Engineer: The target is the STAS domain-containing protein from Sphingobacteriaceae, and the binder is a minibinder of 65 residues.
Target sequence: MEAARITQAQLEEVFSTSAGAVYQSDAERCLYIDFAGKHTKLNFLCLVRLKTAVEKVDIEKMLLDAAAPDLEIISICACEHCFVLDATGILALRELLQGAFVMFKLNHLIKDCLYRLPGSFCI
Starting binder sequence: NEEEEEKIEIFLSLLAALLSNFEEFPEEFEKIVSVFADENFDDEEFRIRVLEAYIKKLIKYLSSQ

Folding the sequences together gives this model.
């Protein structure tokens, strides 16, 4: 009946903000990002590429240059993952990813000692 | 501000107490504390939020022992 509820029990929250959340699934050996009304499945490498792409956006230009478009298109992994965001959205996504990557770093430092994640998606 | 300074002080003390449960891994303890160093964060409110998230994770792990 409610198959979507069953799959949610397999997700572990990595980090969340008022704008979204990052989850990990040990069963699928993948990550999910909930942001901008989208539930996006991706692997760790794609998440790294997303963080890098979001960090490269020139927010000052978006806000101050009248000729610059109001929206930025973030496309990674050959357009498999695409976000269309204004300056506020870019800043919110930066914050979410920044926190998620701090949590991944902490998990890596002591994952065998504190909480062992099944699989190898943290590499 | 004074509220943020009090929160950080409390959370760092709690982090140290929780990490003491892992005495066989002193090198990891030092690395974990260093992640929350002031110079690694531009925004003190964000630093508190990440620290709180990590403390919640530790409490959940220890309570499941």
């Amino acid at each position: 009946m409610e198959a979507a509820r069953i799959t949610q029990a397999q997700l572990e929250e990595v980090f969340s903000t008022s704008a979204g959340a990052v989850y990990q699934s040990d069963a699928e050996r993948c990550l999910y990002i909930d942001f901008a009304g989208k539930h996006t499945k991706l692997n760790f490498l794609c998440l790294v590429r997303l963080k890098t792409a979001v960090e490269k956006v020139d927010i000052e230009k978006m806000l101050l240059d009248a000729a610059a478009p109001d929206l930025e298109i973030i496309s990674i992994c050959a357009c498999e993952h695409c976000f269309v965001l204004d300056a506020t959205g870019i800043l919110a996504l930066r914050e979410l990813l920044q926190g998620a990557f701090v949590m991944f770093k902490l998990n890596h430092l002591i994952k065998d000692c504190l909480y062992r994640l099944p699989g190898s998606f943290c590499i | 501000n004074e509220e943020e300074e009090e929160k950080i002080e409390i959370f760092l003390s709690l982090l140290a107490a929780l990490l003491s449960n892992f005495e066989e891994f002193p090198e990891e303890f030092e690395k974990i504390v260093s992640v929350f160093a002031d110079e690694n964060f531009d925004d003190e409110e964000f630093r508190i939020r990440v620290l709180e998230a990590y403390i919640k994770k530790l409490i959940k792990y220890l309570s499941s022992q």
The binding labels we discuss are computed from how the interfaces look in predicted structures, not measured at the bench. The first candidate combines Glu28 to Arg, Phe46 to Glu and Leu58 to Val. How does it fare?

Analyst: Together, these replacements are predicted to be strongly deleterious, so the starting design remains the current lead. Its Phe46, on helix 3, packs against target Phe15, Glu95, Gln98 and Gly99. The candidate has no reliable modelled pose, so its new contacts can't be read. Placing a negative Glu46 near target Glu95 probably hurts, but the three changes aren't separated.

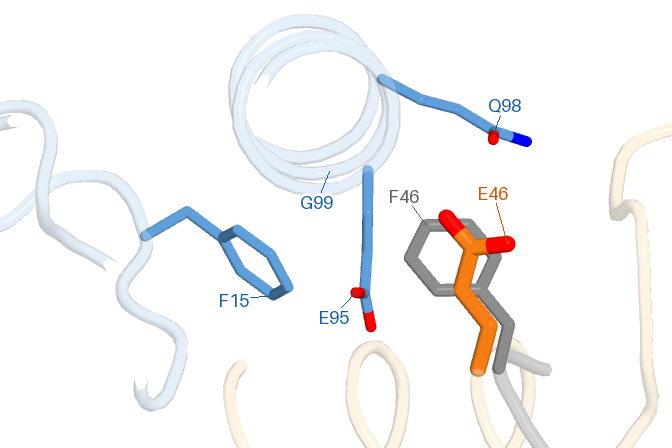
Phe46 to Glu, with the old side chain in gray, the new one in orange and target residues Phe15, Glu95, Gln98 and Gly99 in blue. The close-ups each come from a single predicted structure, whose polar contacts are dashed; the text goes by what most predictions agree on, which may be fewer bonds.

Engineer: Next, Ile32 to Trp and Val35 to Leu on helix 2, with Leu58 to Ile on helix 3?

Analyst: This set is predicted to be strongly deleterious too, and the lead is unchanged. In the lead, Ile32 packs on target Leu109 and Ile110, and Val35 on target Lys105 and Leu106. Leu58 has no steady target contact. All three new side chains are still apolar, so polarity isn't the problem; the bulk of Trp32 may be, though the binding pose is lost and nothing isolates it.

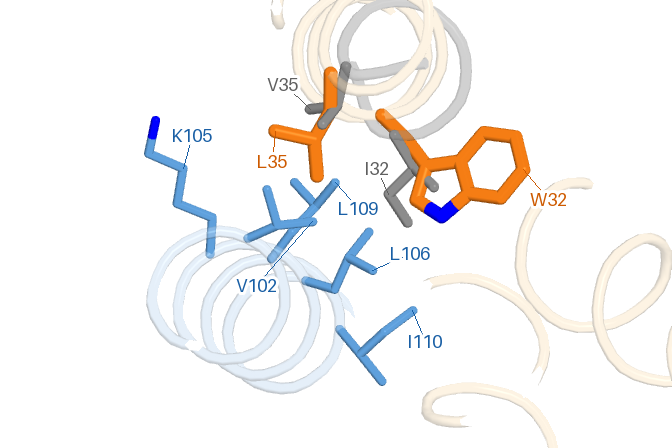
Ile32 to Trp and Val35 to Leu, near target residues Val102, Lys105, Leu106, Leu109 and Ile110.

Engineer: What about Lys31 to Leu, Ile32 to Gln and Tyr61 to Phe?

Analyst: Strongly deleterious, by prediction, and the starting design still leads. Lys31 and Ile32 both lie against target Leu109, with Ile32 also reaching Ile110, while Tyr61 on helix 3 packs on target Leu114. The model doesn't settle on a pose. Polar Gln32 is a plausible weak point because it faces apolar residues, but the other two changes could contribute.

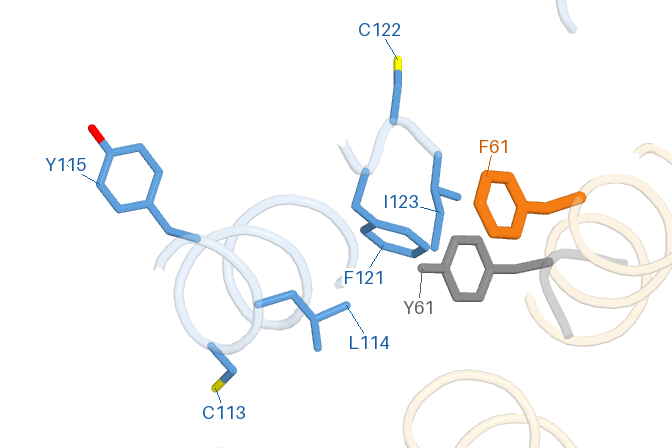
Tyr61 to Phe, with target residues including Cys113, Leu114, Tyr115 and Phe121.

Engineer: Then Phe22 to Arg, Phe25 to Trp and Ala53 to Arg?

Analyst: That combination is predicted to be strongly deleterious, and the lead stays put. Phe22 on helix 1 packs on target Leu114, Phe25 in the following loop on target Cys113, and Ala53 on helix 3 on target Phe15 and Met103. The likeliest trouble is two large, charged arginines replacing apolar side chains, but without a dependable pose the blame can't be divided.

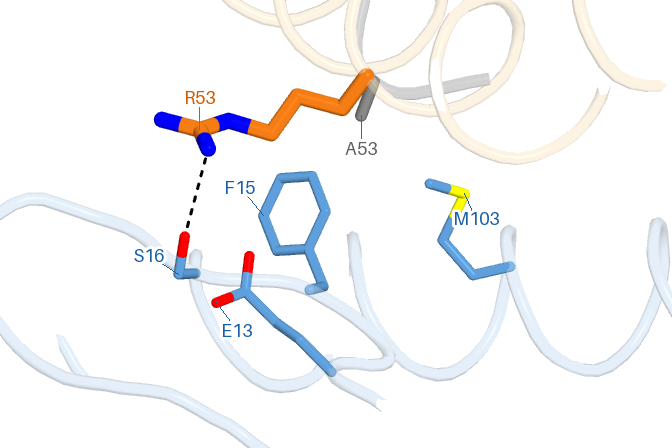
Ala53 to Arg, near target residues Glu13, Phe15, Ser16 and Met103.

Engineer: Now a single replacement, Phe46 to His. What happens?

Analyst: It is predicted to be strongly deleterious, and here the loss belongs to one position. The lead keeps Phe46 and its packing on target Phe15, Glu95, Gln98 and Gly99. His46 is aromatic as well, so an aromatic ring alone doesn't seem to be enough; its greater polarity is the probable fault. No trustworthy complex is modelled.

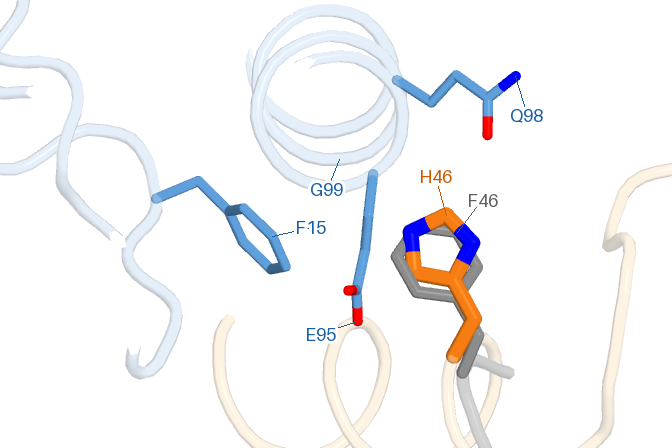
Phe46 to His, with target residues Phe15, Glu95, Gln98 and Gly99.

Engineer: How about Glu28 to Ser, Ile32 to Asn and Lys57 to Arg?

Analyst: The prediction is strongly deleterious, and the current lead holds. Glu28 only grazes target Leu109, and Lys57 lightly touches target Met103 and Asn107. Ile32 has the firmer packing, on target Leu109 and Ile110, so polar Asn32 is the leading suspect. That remains an inference, since the pose is unreliable and the edits came together.

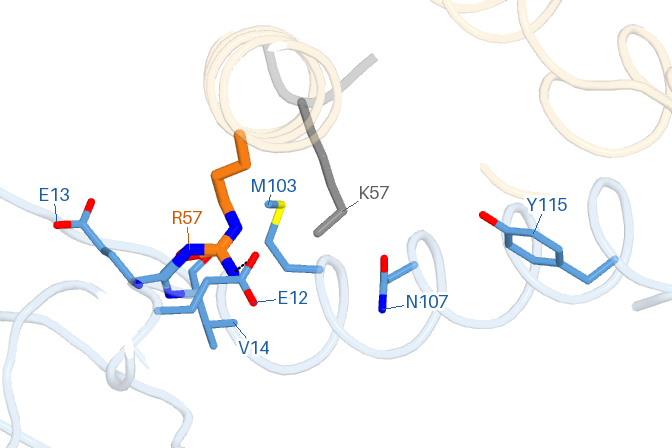
Lys57 to Arg, with target residues including Glu12, Glu13, Met103 and Asn107.

Engineer: And Ile32 to Trp, Phe46 to Lys and Ala53 to Trp?

Analyst: Once more the candidate is predicted to be strongly deleterious, leaving the lead as it was. All three positions pack on the target: Ile32 on Leu109 and Ile110, Phe46 around Phe15, and Ala53 on Phe15 and Met103. Lys46 could in principle attract target Glu95, but that doesn't rescue this set. Losing apolar packing at 46 and adding bulk at 32 and 53 may all matter.

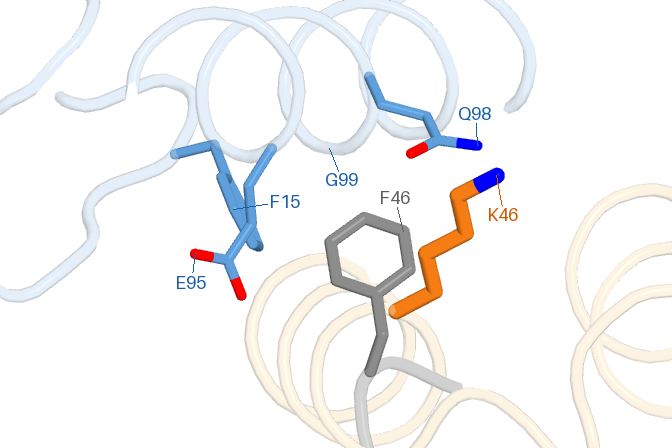
Phe46 to Lys, laid onto the earlier design's pose beside target residues Phe15, Glu95, Gln98 and Gly99.

Engineer: Next come three helix 3 replacements: Phe46 to Leu, Tyr54 to Phe and Lys57 to Arg.

Analyst: This candidate is predicted to be strongly beneficial and becomes the current lead. Leu46 keeps the packing on target Phe15 and Gln98 but gives up Glu95 and Gly99. Phe54 holds target Met103 and Leu106 and adds Ile110. Where Lys57 made only light contact, Arg57 forms a salt bridge with target Glu12 and a hydrogen bond to the backbone of Glu13. Apolar packing plus a charge pair is a sensible explanation, but the gain can't be shared out among the three.

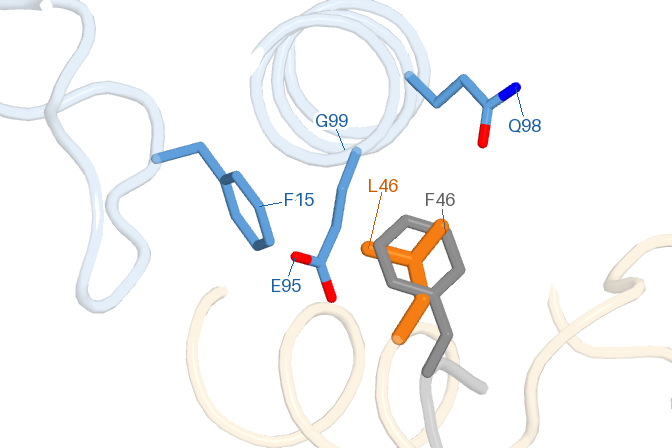
Phe46 to Leu, with target residues Phe15, Glu95, Gln98 and Gly99.

Engineer: On that new lead, what do Glu27 to Asn, Ile32 to Tyr and Gln65 to Leu do?

Analyst: They are predicted to be strongly deleterious as a set, so the lead with Leu46, Phe54 and Arg57 is retained. Glu27 has no steady target contact and Gln65 only brushes target Leu114, whereas Ile32 packs on target Leu109. The larger, more polar Tyr32 may fit poorly there, but the pose is lost and the effect isn't isolated.

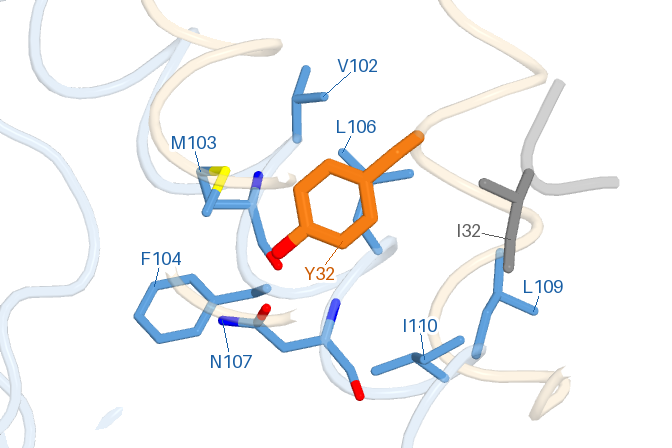
Ile32 to Tyr, laid onto the earlier design's pose near target residues including Leu106, Leu109 and Ile110.

Engineer: Phe41 to Met, alone, in the loop before helix 3?

Analyst: Predicted to be deleterious, plainly though not drastically; the lead keeps Phe41. Phe41 touches target Val102 lightly, and Met41 lightly touches both Val102 and Gln98, while binder Ile32 gains packing on target Leu106. These contacts don't explain the loss.

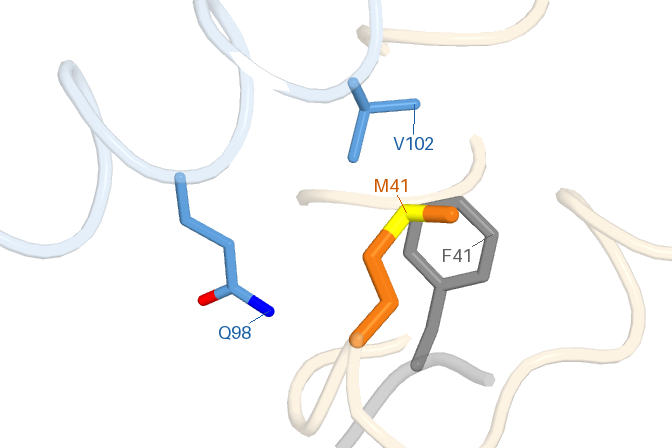
Phe41 to Met, with target residues Gln98 and Val102.

Engineer: And Phe54 to His, also alone?

Analyst: That one is predicted to be strongly deleterious, and Phe54 stays in the lead. Phe54 packs on target Met103, Leu106 and Ile110, an apolar setting. His54 keeps an aromatic ring but is more polar, which probably suits these neighbours badly. The model gives no dependable pose for it.

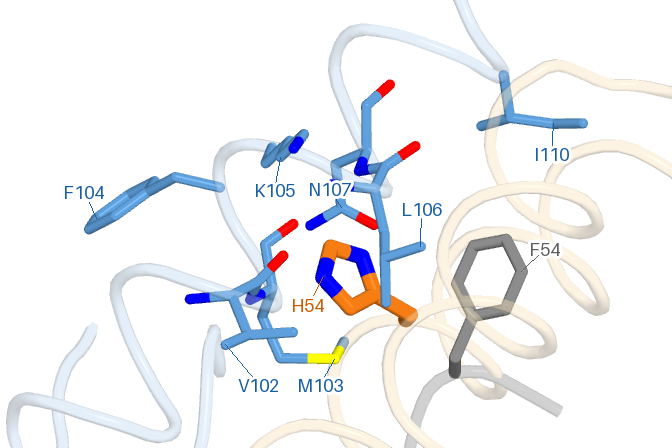
Phe54 to His, laid onto the earlier design's pose near target residues including Met103, Leu106 and Ile110.

Engineer: What about Phe41 to Asn, Phe54 to Val and Arg57 to Gln together?

Analyst: Strongly deleterious, according to the prediction, so nothing is carried forward. Val54 is apolar but much smaller than Phe54, and Gln57 has no charge to pair with target Glu12. Either could weaken the interface, as could Asn41, and no reliable pose helps to separate them.

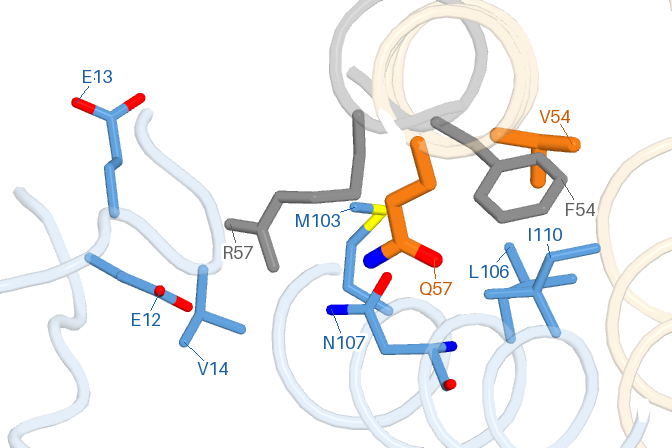
Phe54 to Val and Arg57 to Gln, laid onto the earlier design's pose near target residues including Glu12, Met103 and Leu106.

Engineer: Then Glu27 to Asp, Phe36 to Tyr and Arg49 to Met?

Analyst: The set is predicted to be strongly deleterious, and the lead is kept. Phe36 on helix 2 packs on target Leu106, and Arg49 on helix 3 packs on target Phe15; Glu27 makes no steady contact. Tyr36 adds a polar group at an apolar contact and Met49 removes a positive charge, so both are candidates for the cause, neither proven.

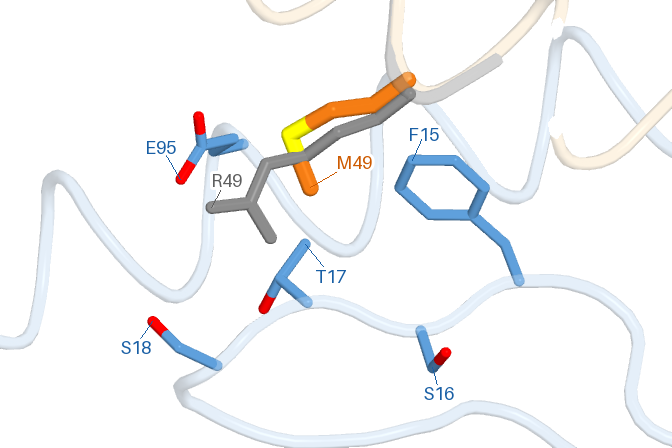
Arg49 to Met, with target residues including Phe15, Thr17 and Glu95.

Engineer: Phe22 to Met, alone, on helix 1?

Analyst: This replacement is predicted to be neutral, so the lead keeps Phe22. Met22 still packs on target Cys113 and Leu114 but loses Ile110, which binder Leu18 picks up instead. Both side chains are apolar, which probably explains why the swap is tolerated.

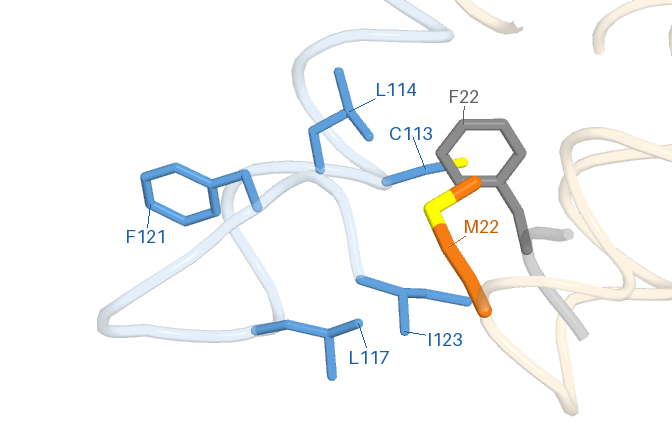
Phe22 to Met, with the old binder laid onto the new pose and target residues including Cys113, Leu114 and Leu117.

Engineer: Next, Glu24 to Val in the loop after helix 1.

Analyst: It is predicted to be beneficial, a plain gain, and it joins the current lead. Glu24 has no steady target contact, while Val24 packs on target Cys113. Phe22 and Phe25 let go of Cys113, and Phe54 of Ile110, so the contacts shift rather than simply add up. An apolar side chain likely suits Cys113 better than a charged one.

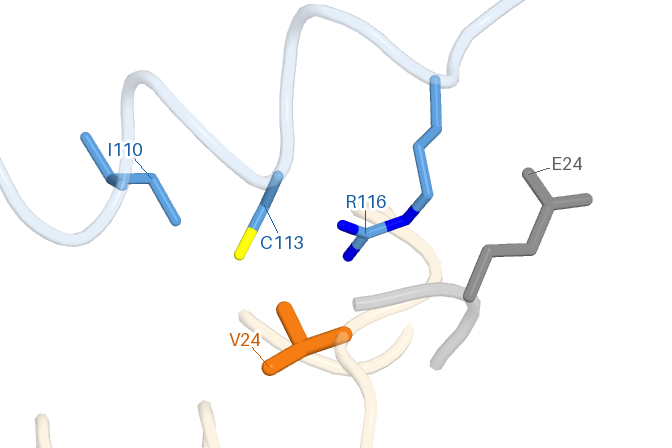
Glu24 to Val, with the old binder laid onto the new pose and target residues Ile110, Cys113 and Arg116.

Engineer: And Asp42 to Lys, Arg57 to Lys and Ile59 to Glu on that lead?

Analyst: Together they are predicted to be deleterious, plainly so, and the lead with Val24 stands. Lys57 keeps the salt bridge with target Glu12 but loses Arg57's hydrogen bond to target Asn107. Val24, Phe25 and Lys31 also lose their packing on target Cys113, Arg116 and Leu109. Charge alone may not replace all that Arg57 offers, though the other edits could be involved.

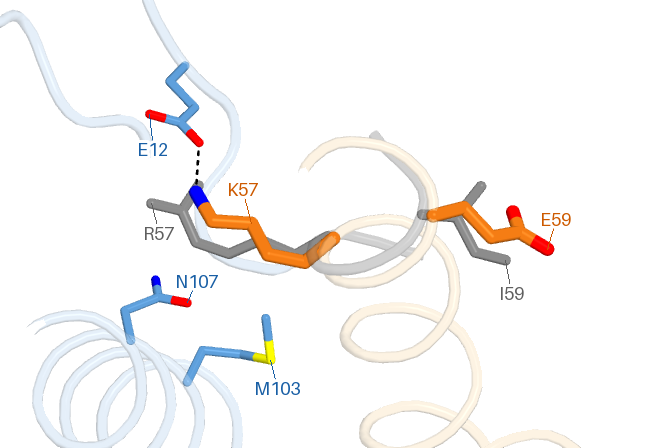
Arg57 to Lys and Ile59 to Glu, with target residues Glu12, Met103 and Asn107.

Engineer: Which design finishes ahead?

Analyst: The best is the lead carrying Val24, Leu46, Phe54 and Arg57, predicted to be strongly better than the start.
Final binder sequence: NEEEEEKIEIFLSLLAALLSNFEVFPEEFEKIVSVFADENFDDEELRIRVLEAFIKRLIKYLSSQ

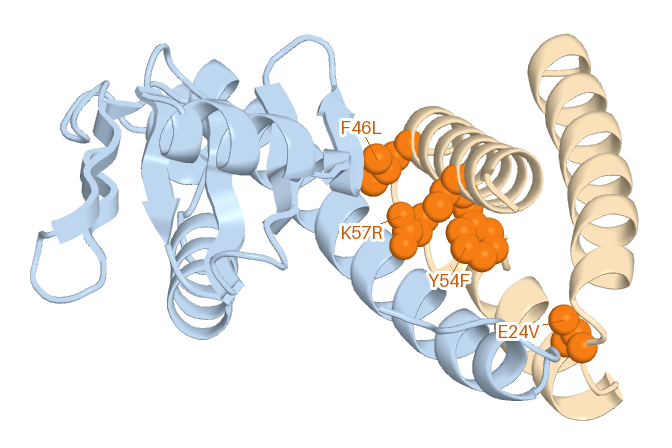
The whole final complex, with the target in pale blue, the binder in pale orange and the side chains changed from the start as orange spheres.

Engineer: So what does this target want from a binder?

Analyst: The predictions favor an apolar face with charges placed at particular spots. Binder position 46, against target Phe15 and Gln98, wants an apolar side chain: Leu is in the best design, His fails alone, and Glu and Lys fail in combinations. Position 54, against target Met103 and Leu106, favors Phe; His fails alone, and the smaller Val fails only in company.

Near target Cys113 and Leu114, position 22 accepts Phe or Met, and Val24 improves on Glu. Keep Phe41 as well, although its contacts don't say why. Ile32, on target Leu109, is best left alone: Trp, Gln, Asn and Tyr all appear in failing sets, but never by themselves. The same caution covers small Ala53 beside target Phe15 and Met103, where Arg and Trp fare no better.

For charge, Arg57 pairs with target Glu12, Arg49 with target Glu95 and Glu28 with target Arg116. Arg57 looks preferable to Lys or Gln, but only from combined edits, and it didn't rescue an earlier set. Avoid polar groups at the apolar contacts, and avoid negative charge near target Glu95; the binder's own Asp43 sits close to it and remains untested.